# Reading an Antibody Fv Interface on an MmcQ/YjbR Family Protein

The target is an MmcQ/YjbR family DNA-binding protein from Planctomycetota; the sequence may be one domain of it.

Target: MSPSAYRKLALALPETIEHEHMGHPDFRVGGRIFATLRPDAGLGMVRLFPAQQAEFVTQAPKVFSPVPGGWGQRGATYILLKPARAASVKAALLTAWLNTAPAKLIKKFQSGQ

Starting antibody Fv, heavy chain (HC) and light chain (LC): VH: QVQLQESGPGLVAPSQSLSITCTVSGFSLSIFGVNWVRQPPGKGLEWLGMILALGSTSYNSALKSRLSISKDNSKSQVFLKMNSLHTDDTARYYCARLIFRGFDYWGQGTTLTVSS VL: DIVLTQSPASLSASVGETVTITCRASGNIYKYVAWYQQKQGKSPQLLVYYADNLEDGVPSRFSGSGSGTQYSLKINSLQPDDFGSYYCQHIYSKPFTFGGGTKLEIK

This is the structural model for those sequences.
Amino acid sequence: MSPSAYRKLALALPETIEHEHMGHPDFRVGGRIFATLRPDAGLGMVRLFPAQQAEFVTQAPKVFSPVPGGWGQRGATYILLKPARAASVKAALLTAWLNTAPAKLIKKFQSGQ
Amino acid sequence: QVQLQESGPGLVAPSQSLSITCTVSGFSLSIFGVNWVRQPPGKGLEWLGMILALGSTSYNSALKSRLSISKDNSKSQVFLKMNSLHTDDTARYYCARLIFRGFDYWGQGTTLTVSS
Amino acid sequence: DIVLTQSPASLSASVGETVTITCRASGNIYKYVAWYQQKQGKSPQLLVYYADNLEDGVPSRFSGSGSGTQYSLKINSLQPDDFGSYYCQHIYSKPFTFGGGTKLEIK
């Protein structure tokens, strides 16, 4: 998928705000980053916890990989966008959003779904 | 509105197999993982295993050879199976929803007695 | 497997006292620690997540702290409703082990 398609999927999540940090888009909910985009590298990044990261990496190792070092050990996960399919990216972005969103917003999201 | 409810046989003979169903409502199994936990009478909590949103499973190392967890997302059901029961498997069995924060919703639990 | 060593195993305290329960991990769990309260005959209930965040509806007299391998649950000004069992758990890596529990009894 394209970087712009990834951006569109991230912004579709409730109350998501795009910021720019050091020339790269990041996506926030409740003031906290849950995802980033490096358009020049064709990479997304999502904040997962380690058990979630392991699941995505095992299911699609050509798409998902741990960020190197301590960030990856804490669950930060790269998405290689070129081979990535919309369903897999949607699931990863939703998971990261649910990990990051304020509890009241998660409760509201679940009631509306 | 989030609810989990366990249902099982109550009483089972040693060497037989256990099957417990966790029926969930108010959330999707395609988004949230579910864990199984047991508690023998008067004792602490023991994690048994889990099934995550994408269907990956993990089990307690000491019990792995006897455990199987599966789910049916369309029926909102998670299944725990345990083979070769011993009297030490007598416990209250819980299912719980996993989020990054831990287990935020638990079922009431169902008691399994393994009588010899 | 990461082992959680919870202490004390039991504790007697009076209403109004402050108590601290500790949870020591055999390896770094990066604050992926939850604390649960279980009253007799009831299901466990989440109190604290990610080491130091209170679950909605939990009184502010509960607090969690810690990093690395050492974590604590503190209960200020104990109320009658706080007596029961307390468990730590990590969700850093599989398996998601529990501590052995702490039974908190009225003195």
């Amino acid at each position: 998928m394209s970087p712009s398609a990834y951006r569109k999927l991230a912004l579709a999540l409730p109350e998501t705000i795009e910021h720019e940090h050091m020339g790269h888009p990041d996506f926030r909910v409740g003031g906290r980053i849950f995802a980033t985009l490096r358009p020049d590298a064709g990479l997304g990044m999502v904040r997962l916890f380690p058990a979630q990261q392991a699941e995505f990496v095992t299911q699609a190792p050509k798409v998902f990989s741990p960020v190197p070092g301590g960030w990856g050990q804490r669950g930060a996960t790269y998405i290689l966008l070129k081979p990535a399919r919309a369903a897999s990216v949607k699931a990863a972005l939703l998971t990261a959003w649910l990990n990051t969103a304020p509890a009241k917003l998660i409760k509201k999201f679940q009631s509306g779904q | 509105q989030v609810q989990l409810q366990e249902s099982g046989p109550g009483l089972v003979a040693p060497s037989q197999s256990l099957s417990i169903t966790c029926t969930v409502s108010g959330f999707s199994l395609s988004i949230f993982g579910v864990n199984w936990v047991r508690q023998p009478p008067g004792k602490g909590l023991e994690w048994l295993g889990m099934i995550l949103a994408l269907g990956s499973t993990s089990y307690n190392s000491a019990l792995k050879s006897r455990l199987s967890i599966s789910k049916d997302n369309s029926k909102s059901q998670v299944f725990l199976k345990m083979n070769s029961l011993h009297t030490d498997d007598t416990a209250r069995y819980y299912c719980a929803r996993l989020i990054f924060r831990g287990f935020d919703y638990w079922g009431q639990g169902t008691t399994l007695t393994v009588s010899s | 497997d990461i082992v959680l060593t919870q202490s004390p195993a039991s504790l007697s305290a009076s209403v109004g006292e402050t108590v601290t329960i500790t949870c020591r991990a055999s390896g770094n769990i990066y604050k992926y620690v939850a604390w649960y309260q279980q009253k007799q005959g009831k299901s466990p209930q989440l109190l604290v997540y990610y080491a130091d965040n209170l679950e909605d509806g939990v009184p502010s007299r509960f607090s969690g702290s810690g990093s690395g391998t050492q974590y604590s649950l503190k209960i200020n000004s104990l109320q009658p409703d706080d007596f029961g069992s307390y468990y730590c758990q990590h969700i850093y890596s599989k398996p998601f082990t529990f501590g052995g529990g702490t039974k908190l009894e009225i003195k």

Each chain is numbered sequentially as shown. No assay was run: the structures, and every effect on binding, are model predictions.

## CDR-H2, with the first looks at CDR-H3 and the light chain

Would you expect HC A53P/LC P95V to destabilise the binder–target complex?

Prediction: No, the complex is likely stabilised, and this mutant becomes the incumbent. HC A53 only grazes target E55, and P53 does the same. LC position 95 has no lasting contact with the target before or after. Elsewhere, LC Y30 loses its hydrogen bond to target Q73. The contacts therefore don't explain the gain.

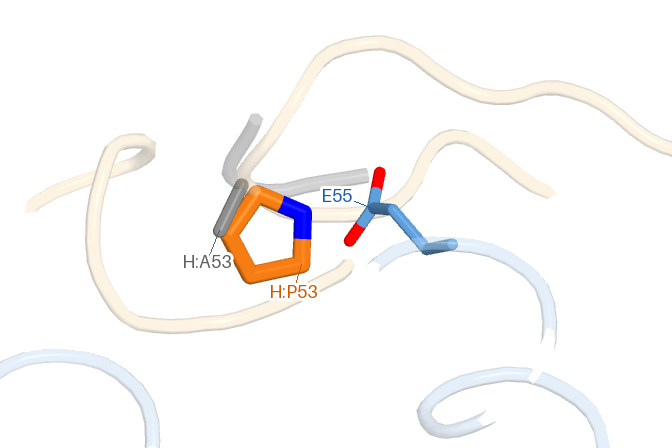
Close-up of HC A53P near target E55, with the old side chain in gray, the new one in orange and the target's residues in blue. The close-ups each come from a single predicted structure, whose polar contacts are dashed; only those that persist from model to model count as bonds in the text.

Is HC L54Q/HC F100I/LC Y30V likely to be harmful to binding?

Prediction: Yes, likely very harmful; the incumbent stays. In the incumbent, HC L54 lies against target E55, F56 and Q59, while its backbone hydrogen-bonds to E55 and Q59. HC F100 sits against target F49 and N99, and LC Y30 against target R74. With all three edits, the model no longer settles on a binding pose. One plausible factor is that L54Q puts a polar amide where a greasy side chain was, but the three edits can't be separated.

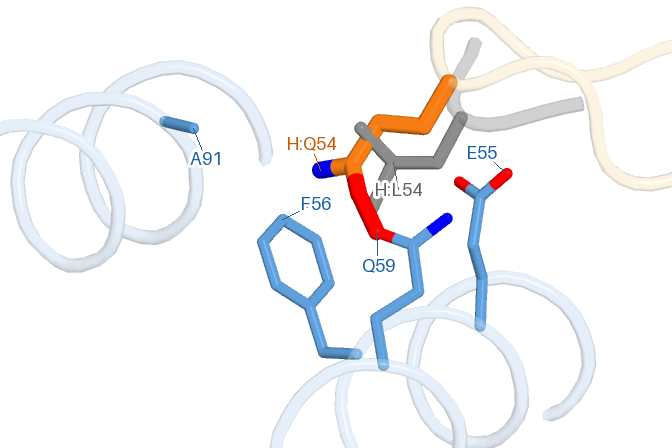
Close-up of HC L54Q with target residues E55, F56, Q59 and A91.

## The tip of CDR-H3 and the light-chain aromatics

Does HC F100E/LC Y32F confer improved recognition of the target?

Prediction: No; recognition worsens badly, and the incumbent is kept. HC F100 starts against target F49 and N99. LC Y32 rests on target P50, and its side chain hydrogen-bonds to the backbone of R74. In the mutant, neither set of contacts can be placed with confidence. F100E trades an aromatic ring for a negative charge beside F49, which may hurt, though Y32F also removes a hydroxyl and could share the blame.

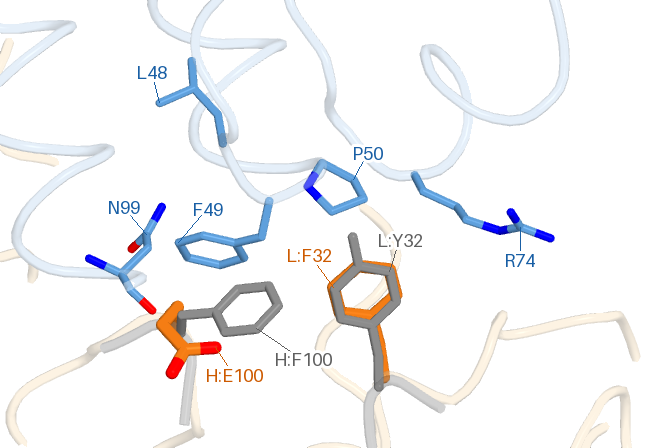
Close-up of HC F100E and LC Y32F with target residues L48, F49, P50, R74 and N99.

How would HC F100Q/HC Y105Q/LC S93I change the interaction with the target?

Prediction: It would weaken it greatly, so the incumbent stands. This time a pose survives, but CDR-H3 is rearranged. HC Q100 leaves target F49 and N99; its side chain hydrogen-bonds to the backbone of A101 and lies against A103 and I106. HC I99 now meets target I106, and HC R101 moves from A103 to F49. HC Y105 loses a faint touch on target K107, while LC I93 merely brushes P50 and A51. New contacts evidently don't guarantee a better prediction; losing the aromatic ring at 100 may matter, but it isn't tested alone.

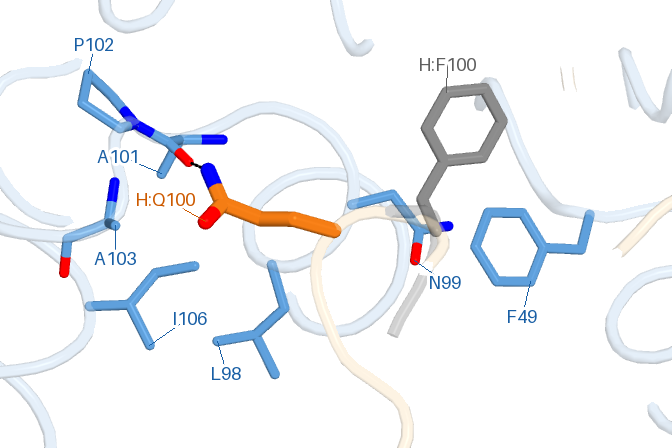
Close-up of HC F100Q with target residues F49, L98, N99, A101, P102, A103 and I106.

Any binding benefit from HC Y105H/LC Y32F/LC F96A?

Prediction: None. It's a serious liability, and the incumbent is unchanged. LC F32 makes no steady contact, so the tyrosine's packing on target P50 and its hydrogen bond to the backbone of R74 both go. LC A96 loses a light touch on target F49, HC H105 loses one on K107, and LC Y92 comes away from P50. Alanine is far smaller than phenylalanine, which probably leaves the light chain with less to offer this nonpolar patch. Which edit does the most damage is unknown.

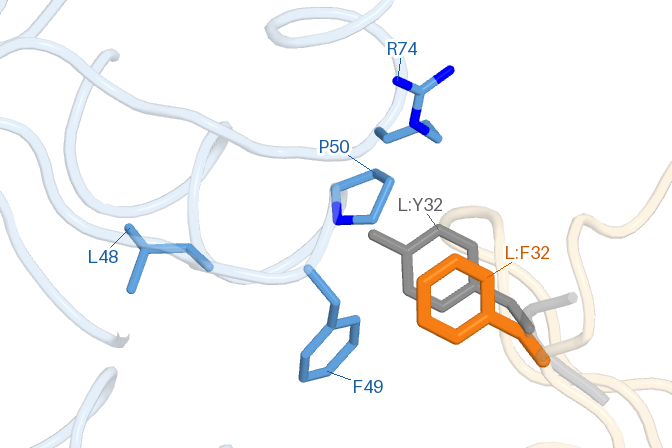
Close-up of LC Y32F with target residues L48, F49, P50 and R74.

Would you expect HC F32Y/HC I99T/LC Y32F to destabilise the binder–target complex?

Prediction: No, the complex is likely stabilised, and all three edits are carried forward. HC F32 rests on target L98; HC Y32 instead hydrogen-bonds to Q110. HC T99 gains a slight touch on target F49, where I99 had no contact. LC F32 gives up the tyrosine's hydrogen bond to the backbone of R74 but now lies against F49, P50 and R74. LC Y30 also regains its hydrogen bond to target Q73. A plain aromatic ring plausibly suits the nonpolar surface of F49 and P50, yet the gain belongs to the set. LC Y32F also appears in two mutants predicted to be much worse, so its effect depends on its company.

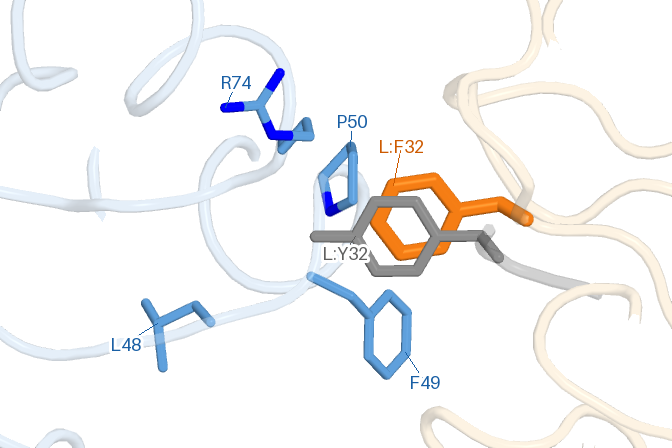
Close-up of LC Y32F with target residues L48, F49, P50 and R74.

## Where CDR-H2 and CDR-H3 meet the target, and the flank of CDR-L3

Is HC L52H/HC L98I/HC T99W likely to be harmful to binding?

Prediction: Yes, likely very harmful; the incumbent holds. HC L52 nestles against target A51 and E55, HC L98 against F49, and HC T99 just reaches F49. The mutant yields no trustworthy placement for any of them. Tryptophan is much bulkier than threonine, so crowding is one possible cause, but L52H and L98I alter contact residues too.

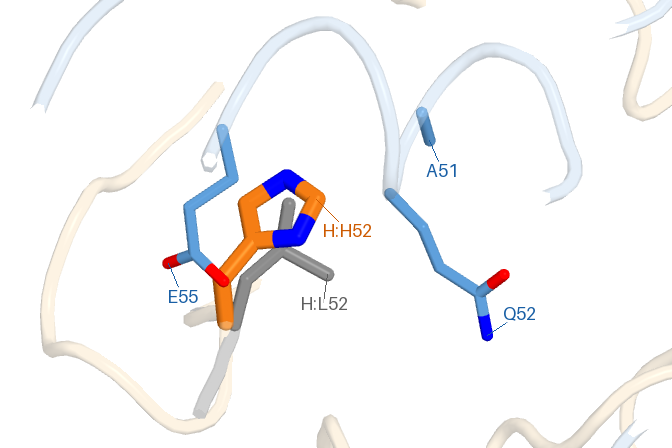
Close-up of HC L52H, the variant laid onto the earlier design's pose, with target residues A51, Q52 and E55.

Does HC R97E/HC F100L confer improved recognition of the target?

Prediction: No; recognition worsens sharply, and the incumbent remains. Yet the contacts look healthy. HC L100 keeps both partners of F100, target F49 and N99, and HC E97 skims Q110 just as R97 did. HC Y32 even gains packing on L98, and HC S56 a hydrogen bond to Q59. R97E reverses a charge, which may be costly, but the listed contacts don't show how.

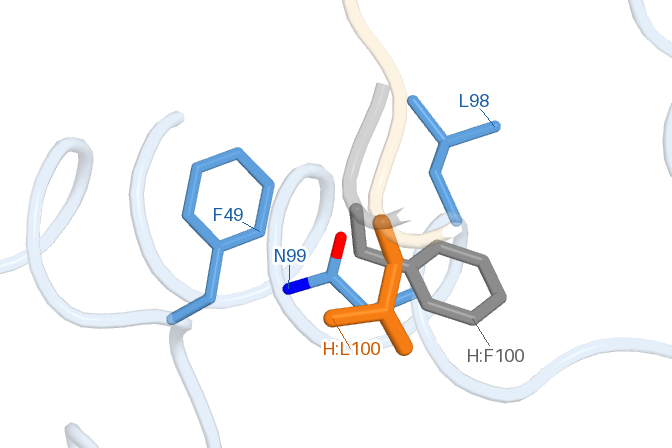
Close-up of HC F100L with target residues F49, L98 and N99.

How would HC F103L/LC K94V change the interaction with the target?

Prediction: It would strengthen it, and this mutant is the new incumbent. HC position 103 has no steady target contact with either residue. LC K94 lies along target A54; V94 touches A51 and A54 only lightly. HC S56 gains a hydrogen bond to Q59. Swapping a charged side chain for a nonpolar one beside two alanines is a reasonable match, though F103L may contribute as well.

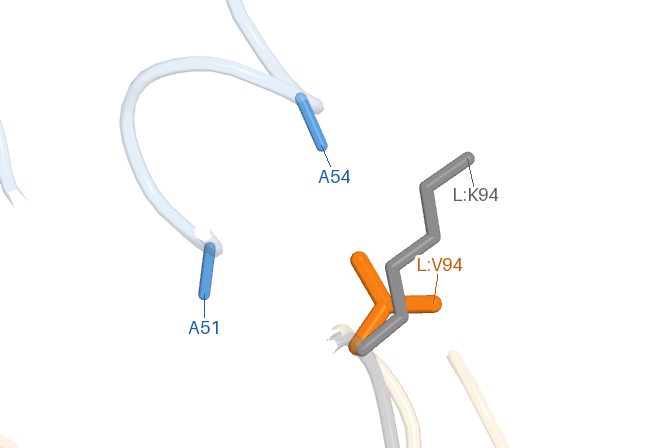
Close-up of LC K94V with target residues A51 and A54.

Any binding benefit from HC M50P/HC L54G/LC F96S?

Prediction: None. It's a heavy liability, and the incumbent stays in place. HC L54 packs against target E55, F56 and Q59, with a backbone hydrogen bond to E55. LC F96 covers target A51, which HC M50 also brushes. The mutant has no reliable pose. L54G removes a whole side chain and F96S swaps an aromatic for a small polar group, so lost nonpolar contact is a fair inference, without a way to divide it among the edits.

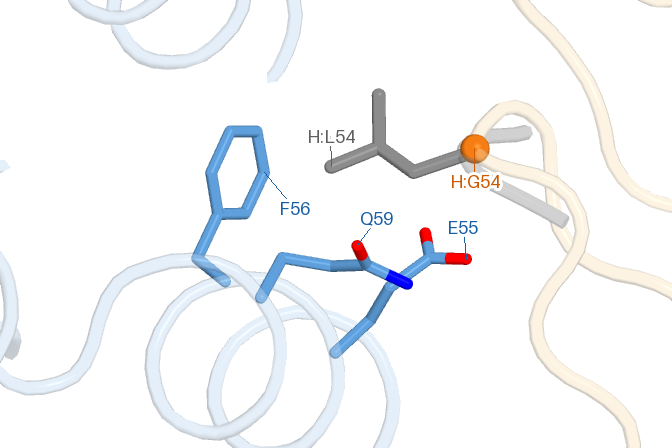
Close-up of HC L54G, the variant laid onto the earlier design's pose, with target residues E55, F56 and Q59.

Would you expect HC L54Q/HC T99N to destabilise the binder–target complex?

Prediction: Yes, the complex is likely destabilised, and strongly; the incumbent is retained. HC L54 makes the same contacts with E55, F56 and Q59 as before, while HC T99 only grazes F49. Again no dependable pose emerges. L54Q has now appeared with two different sets of partners, each time with a much worse prediction. That fits a need for a nonpolar side chain here, but T99N keeps the case from being clean.

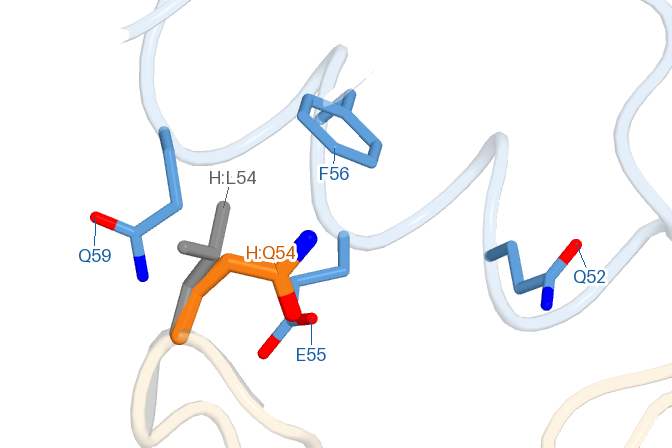
Close-up of HC L54Q, the variant laid onto the earlier design's pose, with target residues Q52, E55, F56 and Q59.

## Hydrogen bonds at CDR-H2 and the two CDR-L1 rings

Is HC G55V/HC S56G/LC Y30F likely to be harmful to binding?

Prediction: Yes, likely very harmful, so the incumbent is untouched. HC G55 offers a backbone hydrogen bond to target E55. HC S56 offers another, and its side chain hydrogen-bonds to E55 and Q59. LC Y30 hydrogen-bonds to Q73 and packs on R74. The mutant's pose is unresolved. S56G and Y30F both delete hydroxyls, so lost polar contacts may contribute, alongside the added bulk of V55.

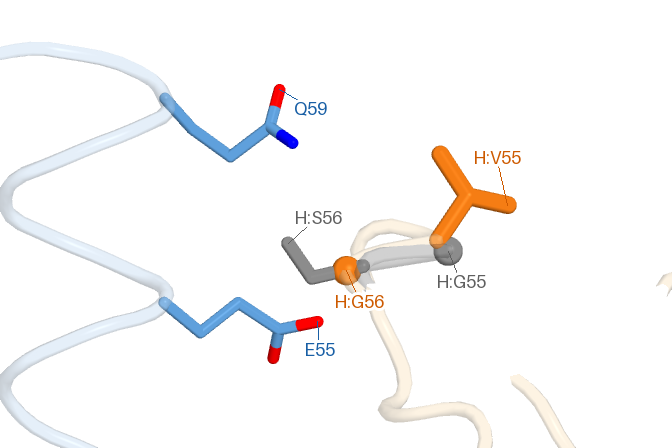
Close-up of HC S56G and HC G55V with target residues E55 and Q59.

Does HC I31L/HC F100E/HC R101K confer improved recognition of the target?

Prediction: Yes, recognition improves, and the mutant takes over as the incumbent. HC L31 keeps I31's contact with target L94 and adds L98. HC E100 holds the same partners as F100, target F49 and N99. HC K101 keeps the positive charge of R101, and neither has a steady contact. LC F32 loses its packing on F49. The wider leucine contact fits a nonpolar patch, but it can't be credited alone. Nor do the contacts explain why F100E is accepted here after faring so badly beside LC Y32F in an earlier background.

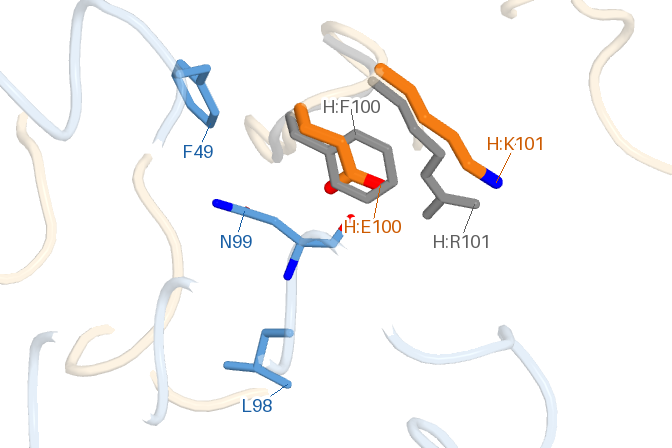
Close-up of HC F100E and HC R101K with target residues F49, L98 and N99.

How would HC S56G/LC F32Y change the interaction with the target?

Prediction: It would weaken it greatly; the incumbent stays. HC G56 keeps the backbone hydrogen bond to target E55 but loses the serine side chain's hydrogen bond and packing there. HC L52 also comes off A51. Meanwhile LC Y32 gains packing on F49 and a side-chain hydrogen bond to the backbone of R74, keeping P50 and R74. With contacts gained at LC 32 and lost at HC 56, the missing serine side chain is the likelier culprit, though this remains an inference.

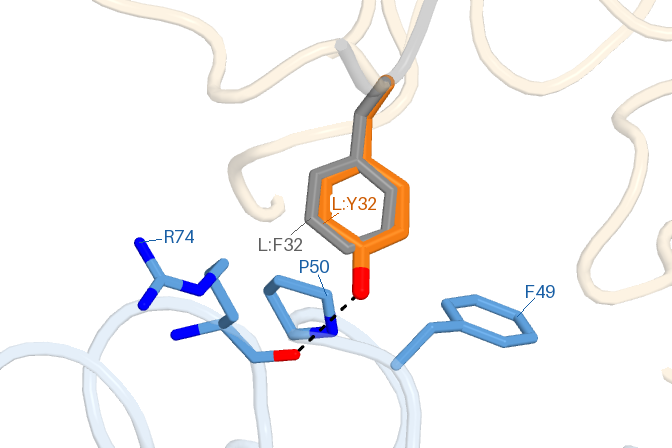
Close-up of LC F32Y with target residues F49, P50 and R74.

Any binding benefit from HC E100Y/LC Y30S/LC F32D?

Prediction: None. It's a severe liability, and the incumbent is not replaced. HC E100 touches target F49 and N99, LC Y30 bonds to Q73 and packs on R74, and LC F32 lies on P50 and R74. No convincing pose remains. Two light-chain aromatic rings vanish at once, a plausible loss for this surface, but E100Y changes too.

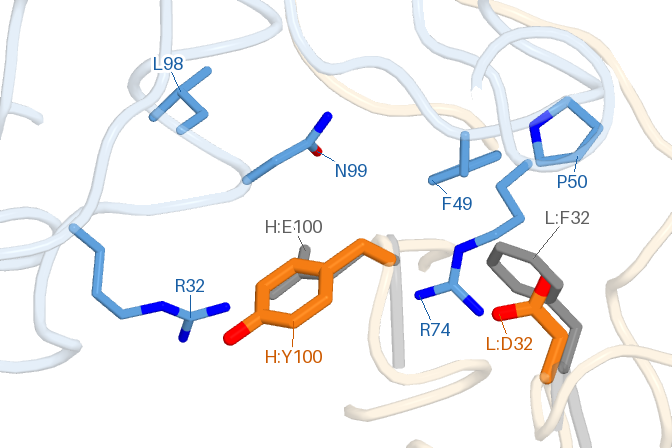
Close-up of HC E100Y and LC F32D with target residues R32, F49, P50, R74, L98 and N99.

## The assembled interface

The overall best is the mutant that introduced HC I31L/HC F100E/HC R101K, carrying every earlier accepted edit. It is predicted to be far better than the start.

Final design: VH: QVQLQESGPGLVAPSQSLSITCTVSGFSLSLYGVNWVRQPPGKGLEWLGMILPLGSTSYNSALKSRLSISKDNSKSQVFLKMNSLHTDDTARYYCARLTEKGLDYWGQGTTLTVSS VL: DIVLTQSPASLSASVGETVTITCRASGNIYKFVAWYQQKQGKSPQLLVYYADNLEDGVPSRFSGSGSGTQYSLKINSLQPDDFGSYYCQHIYSVVFTFGGGTKLEIK

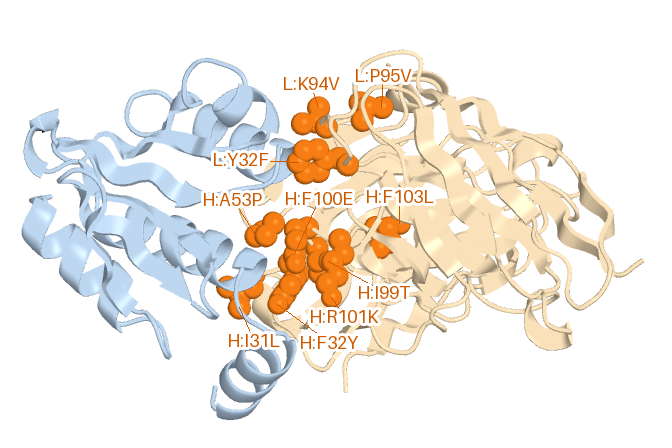
The whole final complex, with the target in pale blue, the binder in pale orange and the side chains that differ from the start as orange spheres.

## What this target wants from a binder

The predictions favor a nonpolar CDR-H2 anchor: keep leucine at HC 54 against E55, F56 and Q59, since both glutamine and glycine accompany large losses. Leucine at HC 52 and HC 98 also looks worth keeping, though each was changed only once, in the same mutant. Keep HC G55 and S56 for their hydrogen bonds to E55; both mutants with S56G do much worse.

On the light chain, the predictions favor tyrosine at 30, for Q73 and R74, and an aromatic at 96, near A51. At 32, phenylalanine serves the best design, but its record is mixed. Valine at 94 sits well by A51 and A54.

In CDR-H1, leucine at HC 31 for L94 and L98 and tyrosine at HC 32 for Q110 are both in the best design. HC 100 depends on context: glutamate is accepted only in the later background, and isoleucine, leucine, glutamine and tyrosine all sit in much worse mutants. Be wary of reversing the charge at HC 97, or of placing tryptophan or asparagine at HC 99. Because every edit was tried in company, these are leads for single-edit tests, not settled rules.